# Reading a nanobody interface on an HdeA/HdeB family protein

The target, an HdeA/HdeB family protein from Rhodobacterales: MKFVTAAVFPALLAGAVMAQEAQLSKEEDCRYQAQVAAAVQKARLDGVREKKVAEAIARSKPDWPARYNNAIPIFAGAVYGMKKRELRKVDLGAQWMEMCLSGGQPPASE

The starting binder, a nanobody of 124 residues: QVQLVESGGGLVQAGDSLRLACAASGITLSTNFIGWFRQAPGKEREYIARIFWGLGNPYYADSVKGRYTISRDNAKNTAYLQMNSLKPEDTANYYCAAARIFTNPRSKDDYDYWGQGTQVTVSS

Predicted complex (target, then binder):
């Protein structure tokens, strides 16, 4: 017994999935990068040593795709070089989100 | 003691290609924005390109988009600006600059470190 009707239904579902992935392109990418930056900042402020930051973040079971873990050592190199007093005064996740969303373009000034 | 040194400028004809280099010391390119600027005689310094090497996302001004490409050599801690299809209006002093990763540089005033510049002259 041959059934040929299932192809239409899977194609419709595939179309919906493709639309979701398009919505996740730049904004979602920037959001995940910003979340990593914020997590590294929090780890430093919580007293986590730089050598342990990746392990500490992994234990928190972040919901970003695993490929974003590659950003941890990059952000850590900058975050662990900042003075803690200055680090407490800024929101690095928000700063990164703004920069990332601009697509590398300078934002409009004041 | 951060130092940025541009090189590779010169005199070329319209349609030619040229590659500028920005050799960095005292900073690591992976944790800094690198910006390229140019200043033609009698004009304001123009912000033409920016990249953060750690995560990508290059910016190019409309005047150079599609013709200029930023690249790097991590082993030499050097950034490059490949300039193709050069036009006489590309004649300028070209500068590289660096800003720390969390300063979000928006203009020339946001860059902490500057090279001395290299002259590019494109004849018709």
């Amino acid at each position: 017994m041959k059934f040929v009707t299932a192809a239409v239904f899977p194609a419709l579902l595939a179309g919906a999935v493709m639309a979701q992935e398009a919505q996740l392109s730049k904004e979602e990418d920037c959001r995940y990068q910003a979340q990593v930056a914020a997590a590294v900042q929090k780890a430093r402020l919580d007293g986590v040593r730089e050598k342990k930051v990746a392990e500490a973040i992994a234990r928190s079971k972040p919901d970003w795709p695993a490929r974003y873990n590659n950003a941890i050592p990059i952000f850590a190199g900058a975050v662990y070089g900042m003075k803690k007093r200055e680090l407490r005064k800024v929101d690095l996740g928000a700063q990164w989100m703004e920069m990332c969303l601009s697509g590398g373009q300078p934002p409009a000034s004041e | 003691q951060v130092q940025l040194v541009e090189s590779g400028g010169g005199l070329v004809q319209a349609g030619d290609s040229l590659r500028l280099a920005c050799a960095a010391s005292g900073i690591t390119l992976s944790t800094n924005f690198i910006g390229w600027f140019r200043q033609a005689p009698g004009k304001e310094r123009e912000y033409i390109a920016r990249i953060f090497w750690g995560l990508g996302n290059p910016y190019y001004a409309d005047s150079v988009k599609g013709r200029y490409t930023i690249s790097r050599d991590n082993a030499k801690n050097t950034a490059y600006l490949q300039m193709n299809s050069l036009k006489p209006e590309d004649t300028a002093n070209y500068y590289c600059a660096a800003a720390r990763i969390f300063t979000n540089p928006r203009s020339k005033d946001d860059y902490d470190y500057w090279g001395q510049g290299t002259q590019v002259t494109v004849s018709s």

The site is a largely hydrophobic helical surface, including target Ile74, Phe75, Ala78, Leu92, Trp96 and Met99, bordered by a loop from Gly103 to Pro106. Numbering runs sequentially along each chain, without an antibody scheme. Nothing here is measured: all structures and effects on binding are computed.

Every edit is in the binder, and each design is compared with the working design, the best so far.

## CDR2 and its neighbors

What does p.Pro58Thr do in CDR2?

Result: It is computed to be strongly favorable and enters the working design. Pro58 grazes target Gly103, and Thr58 grazes target Gly104, while binder Leu55 trades target Trp96 for Ile74. These small changes explain little, though removing proline may let the backbone settle better.

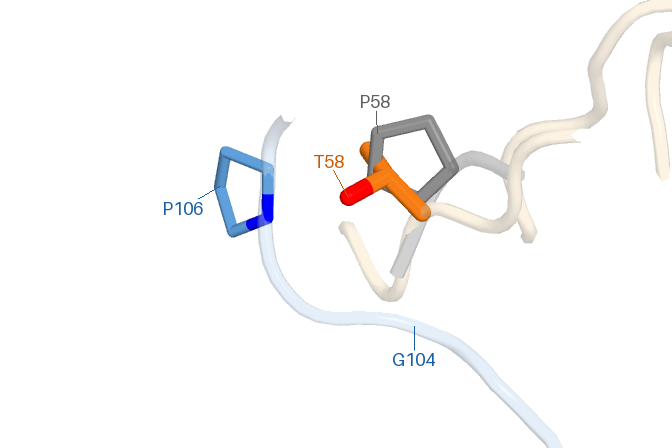
Close-up of p.Pro58Thr by target Gly104 and Pro106, with the old side chain gray, the new one orange and target residues blue. These views use one predicted model apiece and draw its polar contacts as dashes; only those that persist from model to model count as bonds in the text.

How does the binder respond to p.Ser30Met, p.Thr31Ile and p.Leu55Asn?

Result: This is a much poorer predicted binder. The pose changes, and Met30 meets target Gly77 as position 31 loses it. Leu55 lies against target Gln33, Ala71, Ile74 and Phe75, whereas polar Asn55 only brushes Gly103. Lost hydrophobic contact is a plausible cause, but no edit is isolated.

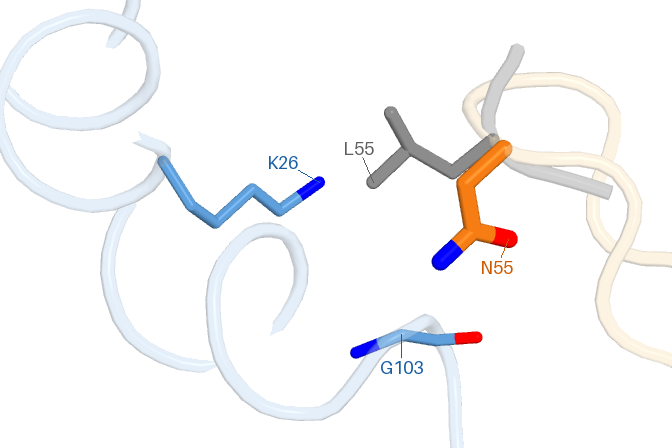
Close-up of p.Leu55Asn with target Lys26 and Gly103, the old binder laid onto the new pose.

What follows from p.Gly54Thr, p.Ile101Val and p.Phe102Tyr?

Result: The set is expected to hurt badly. No reliable pose emerges. In the working design, Gly54 skims target Ile74, while Ile101 and Phe102 share target Phe75, Ala78 and Trp96. Shortening one and adding a hydroxyl to the other may spoil that nonpolar fit.

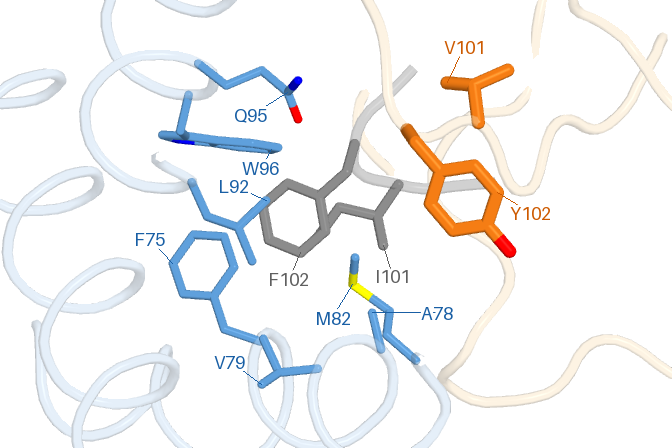
Close-up of p.Phe102Tyr and p.Ile101Val near target Phe75, Ala78 and Trp96, the variant laid onto the earlier pose.

What about p.Ser30Phe, p.Leu55Arg and p.Tyr59Phe?

Result: Together they are computed to be highly unfavorable. The binder's placement becomes uncertain. Arginine would bring charge to Leu55's mostly nonpolar patch, Phe30 adds bulk near target Ile74, and position 59 loses its hydroxyl near target Met99 and Gly103. Any could contribute.

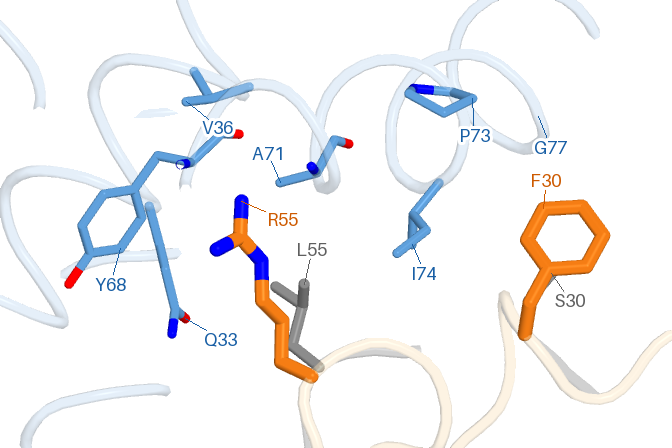
Close-up of p.Leu55Arg and p.Ser30Phe near target Gln33, Ala71 and Ile74, the variant laid onto the earlier pose.

How does CDR2 take p.Leu55Val, p.Asn57Phe and p.Thr58Asp?

Result: A far poorer predicted binder comes out. It has no dependable pose. Valine has less reach than leucine, Phe57 cannot make Asn57's side-chain hydrogen bonds where it meets target Gln33, and Asp58 adds charge near target Gly104.

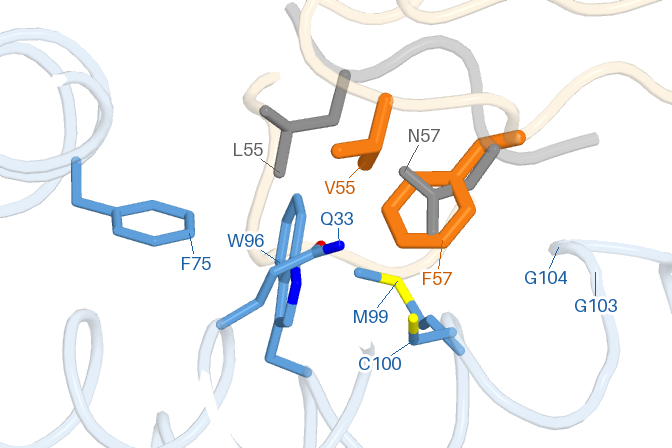
Close-up of p.Asn57Phe and p.Leu55Val near target Gln33, Phe75 and Trp96.

## Across the three loops

What happens with p.Phe33Leu, p.Tyr59Phe and p.Phe102Ala?

Result: These edits are expected to hurt greatly. The complex cannot be modelled with confidence. Binder Phe33 normally rests on target Met99, and Phe102 spans target Ala37, Phe75, Ala78, Leu92 and Trp96. Removing both rings probably sacrifices buried surface.

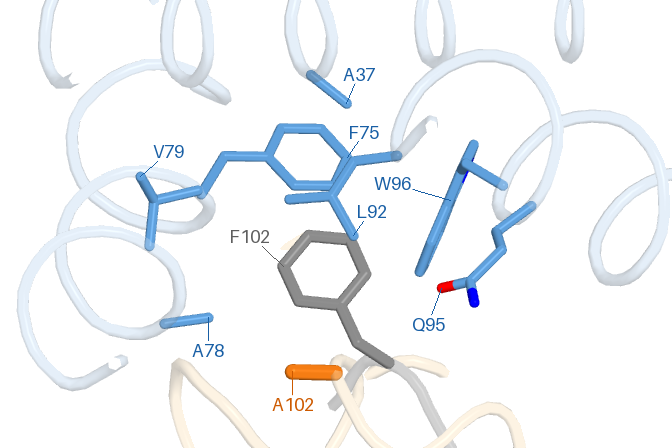
Close-up of p.Phe102Ala near target Phe75, Leu92 and Trp96.

What is the effect of p.Trp53Val?

Result: It is expected to help, and the working design adopts it. Neither side chain holds a steady target contact. However, binder Tyr59 gains target Gln105 and Pro106, and binder Asn104 gains target Met99. The effect is probably indirect, through loop shape.

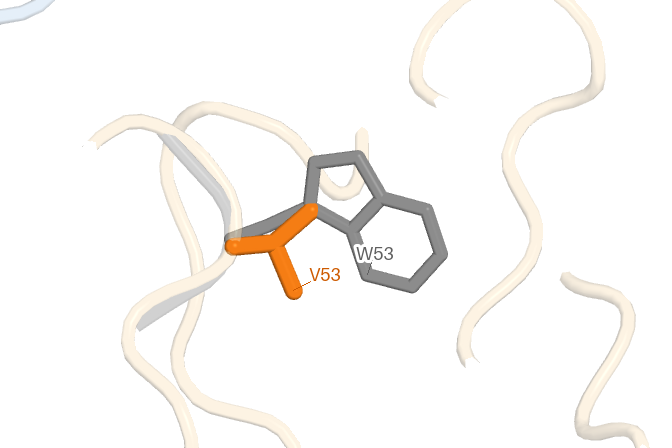
Close-up of p.Trp53Val, with no target residue close enough to draw.

How do p.Ser30Thr, p.Thr31Ser and p.Leu55Tyr fare?

Result: The combination is computed to be very unfavorable. Thr30 still skims target Ile74, and Ser31 gains a hydrogen bond to that residue's backbone. But in the shifted pose, Tyr55 lacks leucine's contacts with target Ile74 and Phe75, and Tyr59 leaves target Gly104 to Pro106. New hydrogen bonds apparently do not repay the lost packing.

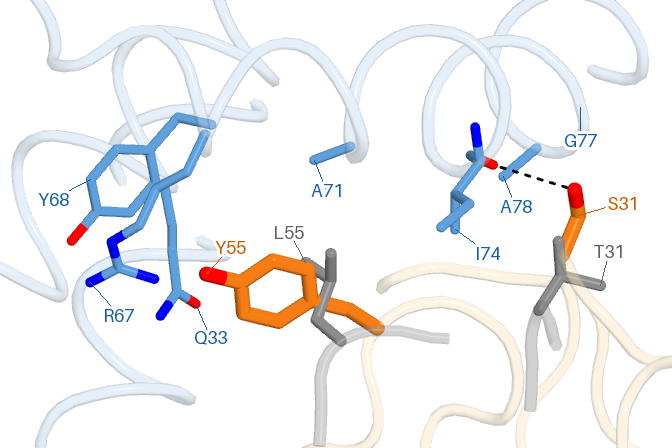
Close-up of p.Leu55Tyr and p.Thr31Ser near target Gln33, Ala71 and Ile74.

What comes of p.Tyr59Thr, p.Phe102Trp and p.Thr103Leu?

Result: The design is a far poorer predicted binder. Thr59 retains most of tyrosine's loop contacts, but the pose shifts and Trp102 has no steady partner. Leu103 takes over target Ala78, Leu92 and Trp96, while binder Ile101 loses its hold on target Phe75, Ala78 and Trp96. Tryptophan may be too large for phenylalanine's place.

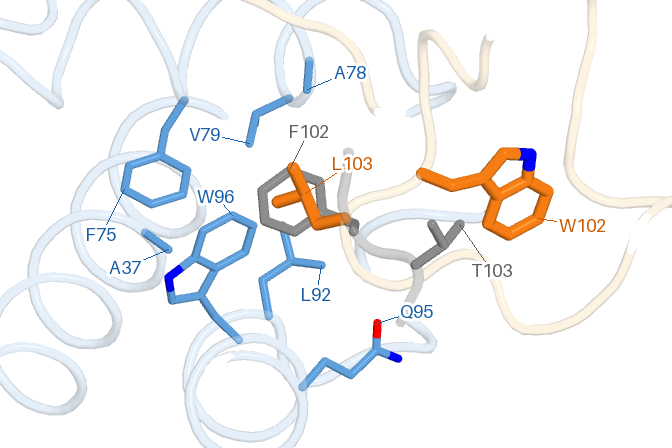
Close-up of p.Phe102Trp and p.Thr103Leu near target Ala78, Leu92 and Trp96.

## Around target Met99 and the adjoining loop

What does p.Tyr59Val do alone?

Result: It is expected to hurt severely. Tyrosine lies along target Gly103 to Pro106, but valine reaches only Gly103. Binder Asn104 and Arg106 also lose hydrogen bonds to target Ser102 and Gln105. In this pose, the ring seems to support a wider network.

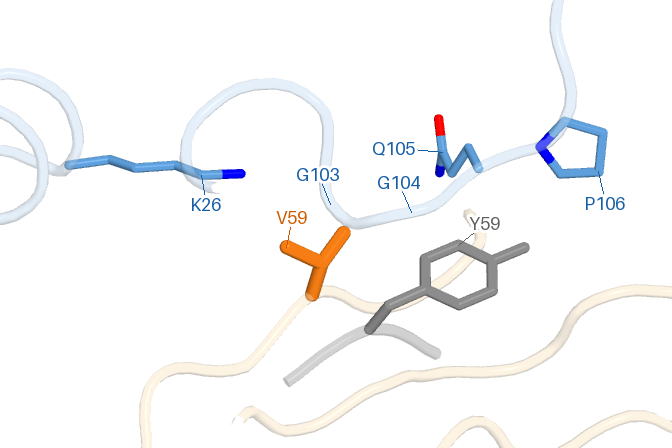
Close-up of p.Tyr59Val beside target Gly103 to Pro106.

And p.Phe33Trp alone?

Result: The edit is computed to be unfavorable. The larger ring keeps target Met99 and adds Trp96, yet binder Tyr59 loses target Gly104 to Pro106. That loss may outweigh both the extra packing and new hydrogen bonds to the backbone of target Cys100 and Gly103.

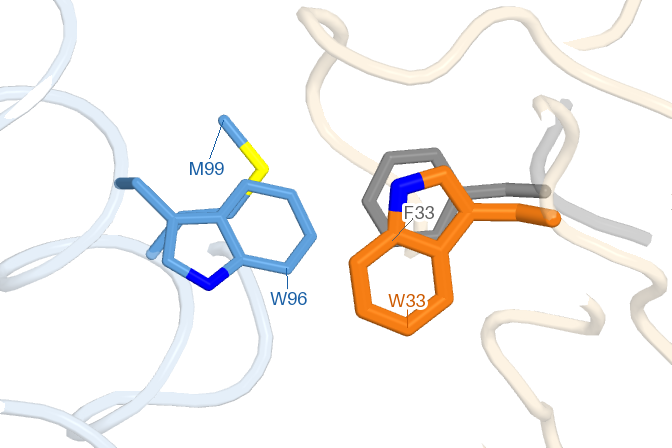
Close-up of p.Phe33Trp with target Trp96 and Met99.

Where do p.Leu55Ile, p.Thr58Ser and p.Tyr59Trp lead?

Result: They give a much poorer predicted binder. The pose shifts, with Ile55 losing target Ala71 and Trp59 turning toward target Met99. Ser58 gains a backbone hydrogen bond to target Gly104, but binder Asn104 and Arg106 lose their hydrogen bonds, which may cost more.

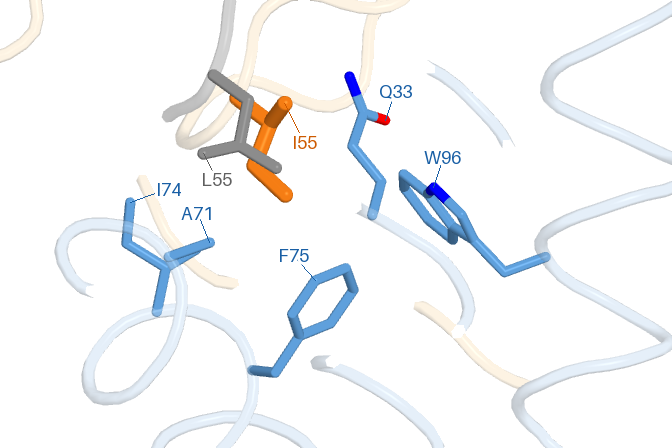
Close-up of p.Leu55Ile near target Ala71, Ile74 and Phe75.

What do p.Arg50Glu, p.Asn57Tyr and p.Thr103His bring?

Result: This set is computed to be strongly unfavorable. No trustworthy pose is found. Arg50 and Thr103 only brush the target around Met99, whereas Asn57 hydrogen-bonds to target Gln33. Losing that bond or reversing the charge at 50 could be responsible.

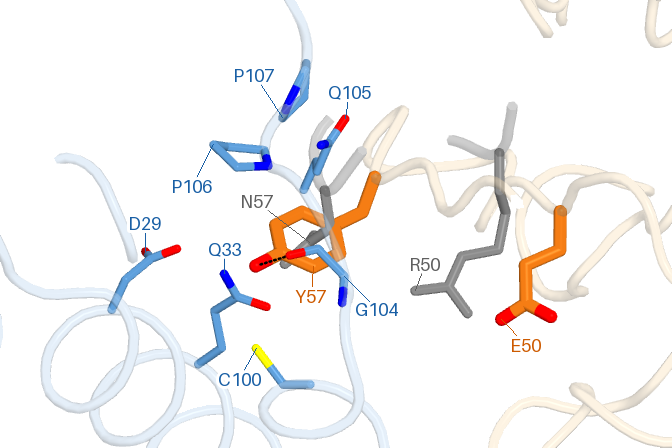
Close-up of p.Asn57Tyr and p.Arg50Glu near target Asp29, Gln33 and Gly104 to Pro107.

## CDR2 against the helices

How does p.Leu55Asn behave by itself?

Result: It is expected to hurt a great deal. The binder no longer docks convincingly. Leucine covers target Ala71, Ile74 and Phe75, and asparagine is similar in size but polar, which suggests that this patch needs a hydrophobic partner.

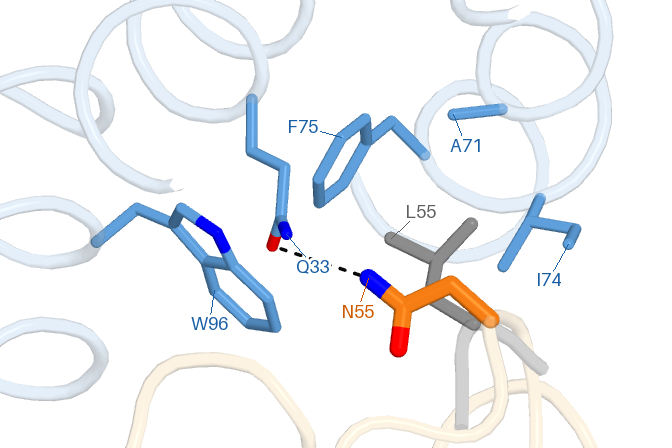
Close-up of p.Leu55Asn near target Ala71, Ile74 and Phe75.

What does p.Phe52Thr change?

Result: It makes a far poorer predicted binder. Again no pose is reliable. Phe52 bridges target Ile74 and Trp96, a span that small, polar threonine probably cannot fill.

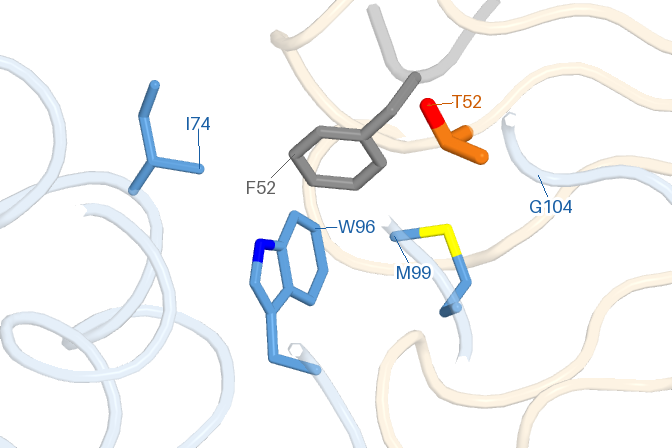
Close-up of p.Phe52Thr near target Ile74 and Trp96.

## CDR3 and its partners

How do p.Tyr59Val, p.Phe102His and p.Pro105Gly act together?

Result: They are computed to be favorable, and all three join the working design. The pose shifts. His102 leaves phenylalanine's hydrophobic patch for target Met82 and Val90, Val59 meets target Met99 and Gly103, and Gly105 loses proline's faint contact. Binder Thr31 gains target Gly77 and Ala78, and Asn57 gains target Trp96. Since Val59 alone is predicted to hurt, its value seems to depend on its companions.

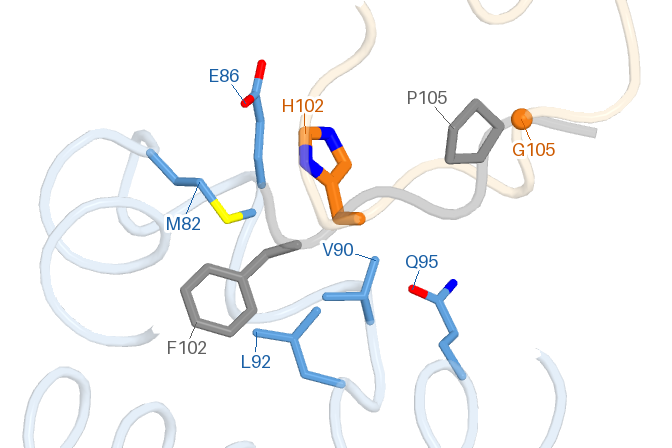
Close-up of p.Phe102His and p.Pro105Gly with target Met82 and Val90, the old binder laid onto the new pose.

What is the outcome of p.Phe33Trp, p.Asn104Gly and p.Lys108Glu?

Result: This is a better predicted binder and becomes the working design. Trp33 adds target Trp96 to Met99, while binder positions 104 and 108 have no steady contact before or after. Binder Phe52 loses target Ile74, and Val59 loses target Gly103. Tryptophan may now suit because there is no Tyr59 to dislodge, but credit cannot be assigned to one edit.

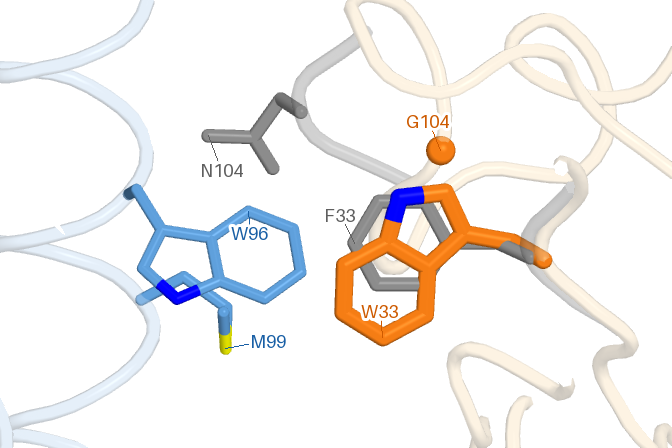
Close-up of p.Phe33Trp and p.Asn104Gly with target Trp96 and Met99.

What happens with p.Gly54Met, p.Gly56Met and p.His102Met?

Result: The trio is expected to hurt heavily. No confident placement remains. The glycines lie close to target Ile74 and Pro106, so methionines may crowd the interface or strain CDR2. Position 102 also gives up the ring that meets target Met82 and Val90.

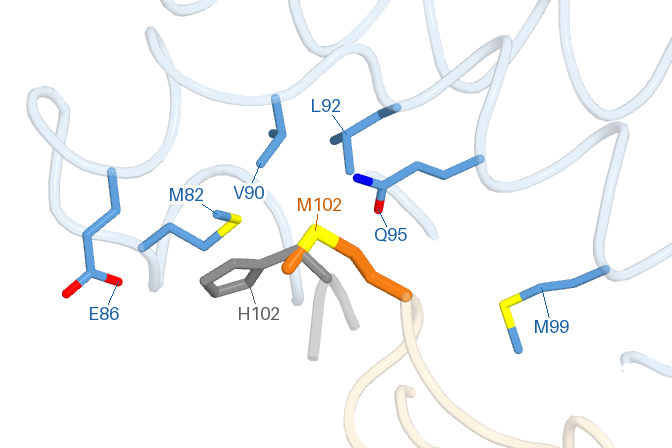
Close-up of p.His102Met near target Met82 and Val90.

## What the target wants

The best design overall carries p.Phe33Trp, p.Trp53Val, p.Pro58Thr, p.Tyr59Val, p.Phe102His, p.Asn104Gly, p.Pro105Gly and p.Lys108Glu. It is a far better predicted binder than the start, with a confidently modelled interface.

Its sequence: QVQLVESGGGLVQAGDSLRLACAASGITLSTNWIGWFRQAPGKEREYIARIFVGLGNTVYADSVKGRYTISRDNAKNTAYLQMNSLKPEDTANYYCAAARIHTGGRSEDDYDYWGQGTQVTVSS

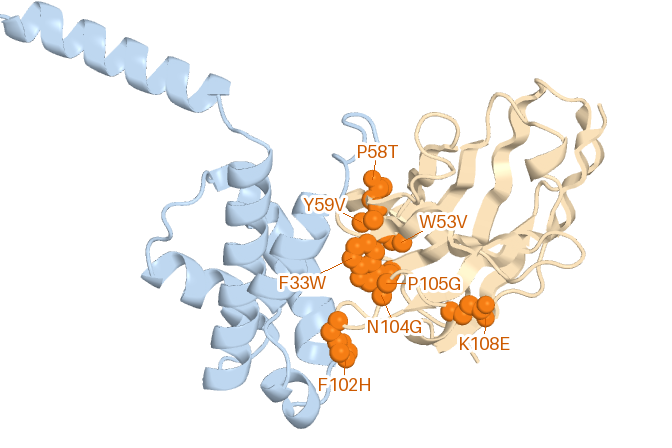
The whole final complex, target pale blue and binder pale orange, with side chains that differ from the start as orange spheres.

The predictions favor hydrophobic cover of the target's helices, centered on Trp96. Binder Leu55 lies on target Ala71, Ile74, Phe75 and Trp96, and Ile101 on target Phe75, Ala78 and Trp96. The aromatic rings of binder Phe52 and Trp33 also meet target Trp96, with Trp33 and Val59 covering Met99.

Around this core, they favor smaller or polar side chains. Binder Thr31 rests on target Gly77 and Ala78, Asn57 hydrogen-bonds to target Gln33, Thr58 pairs backbones with target Gly104, and His102 meets target Met82 and Val90.

They disfavor small polar replacements at binder 52 and 55, and proline at 58. Bulk at 54 and 56 or a ring at 57 is suspect, though tried only in combinations. Binder Trp33 and Val59 appear in the best design although each is predicted to hurt alone in the earlier pose, so they should not be borrowed without their context.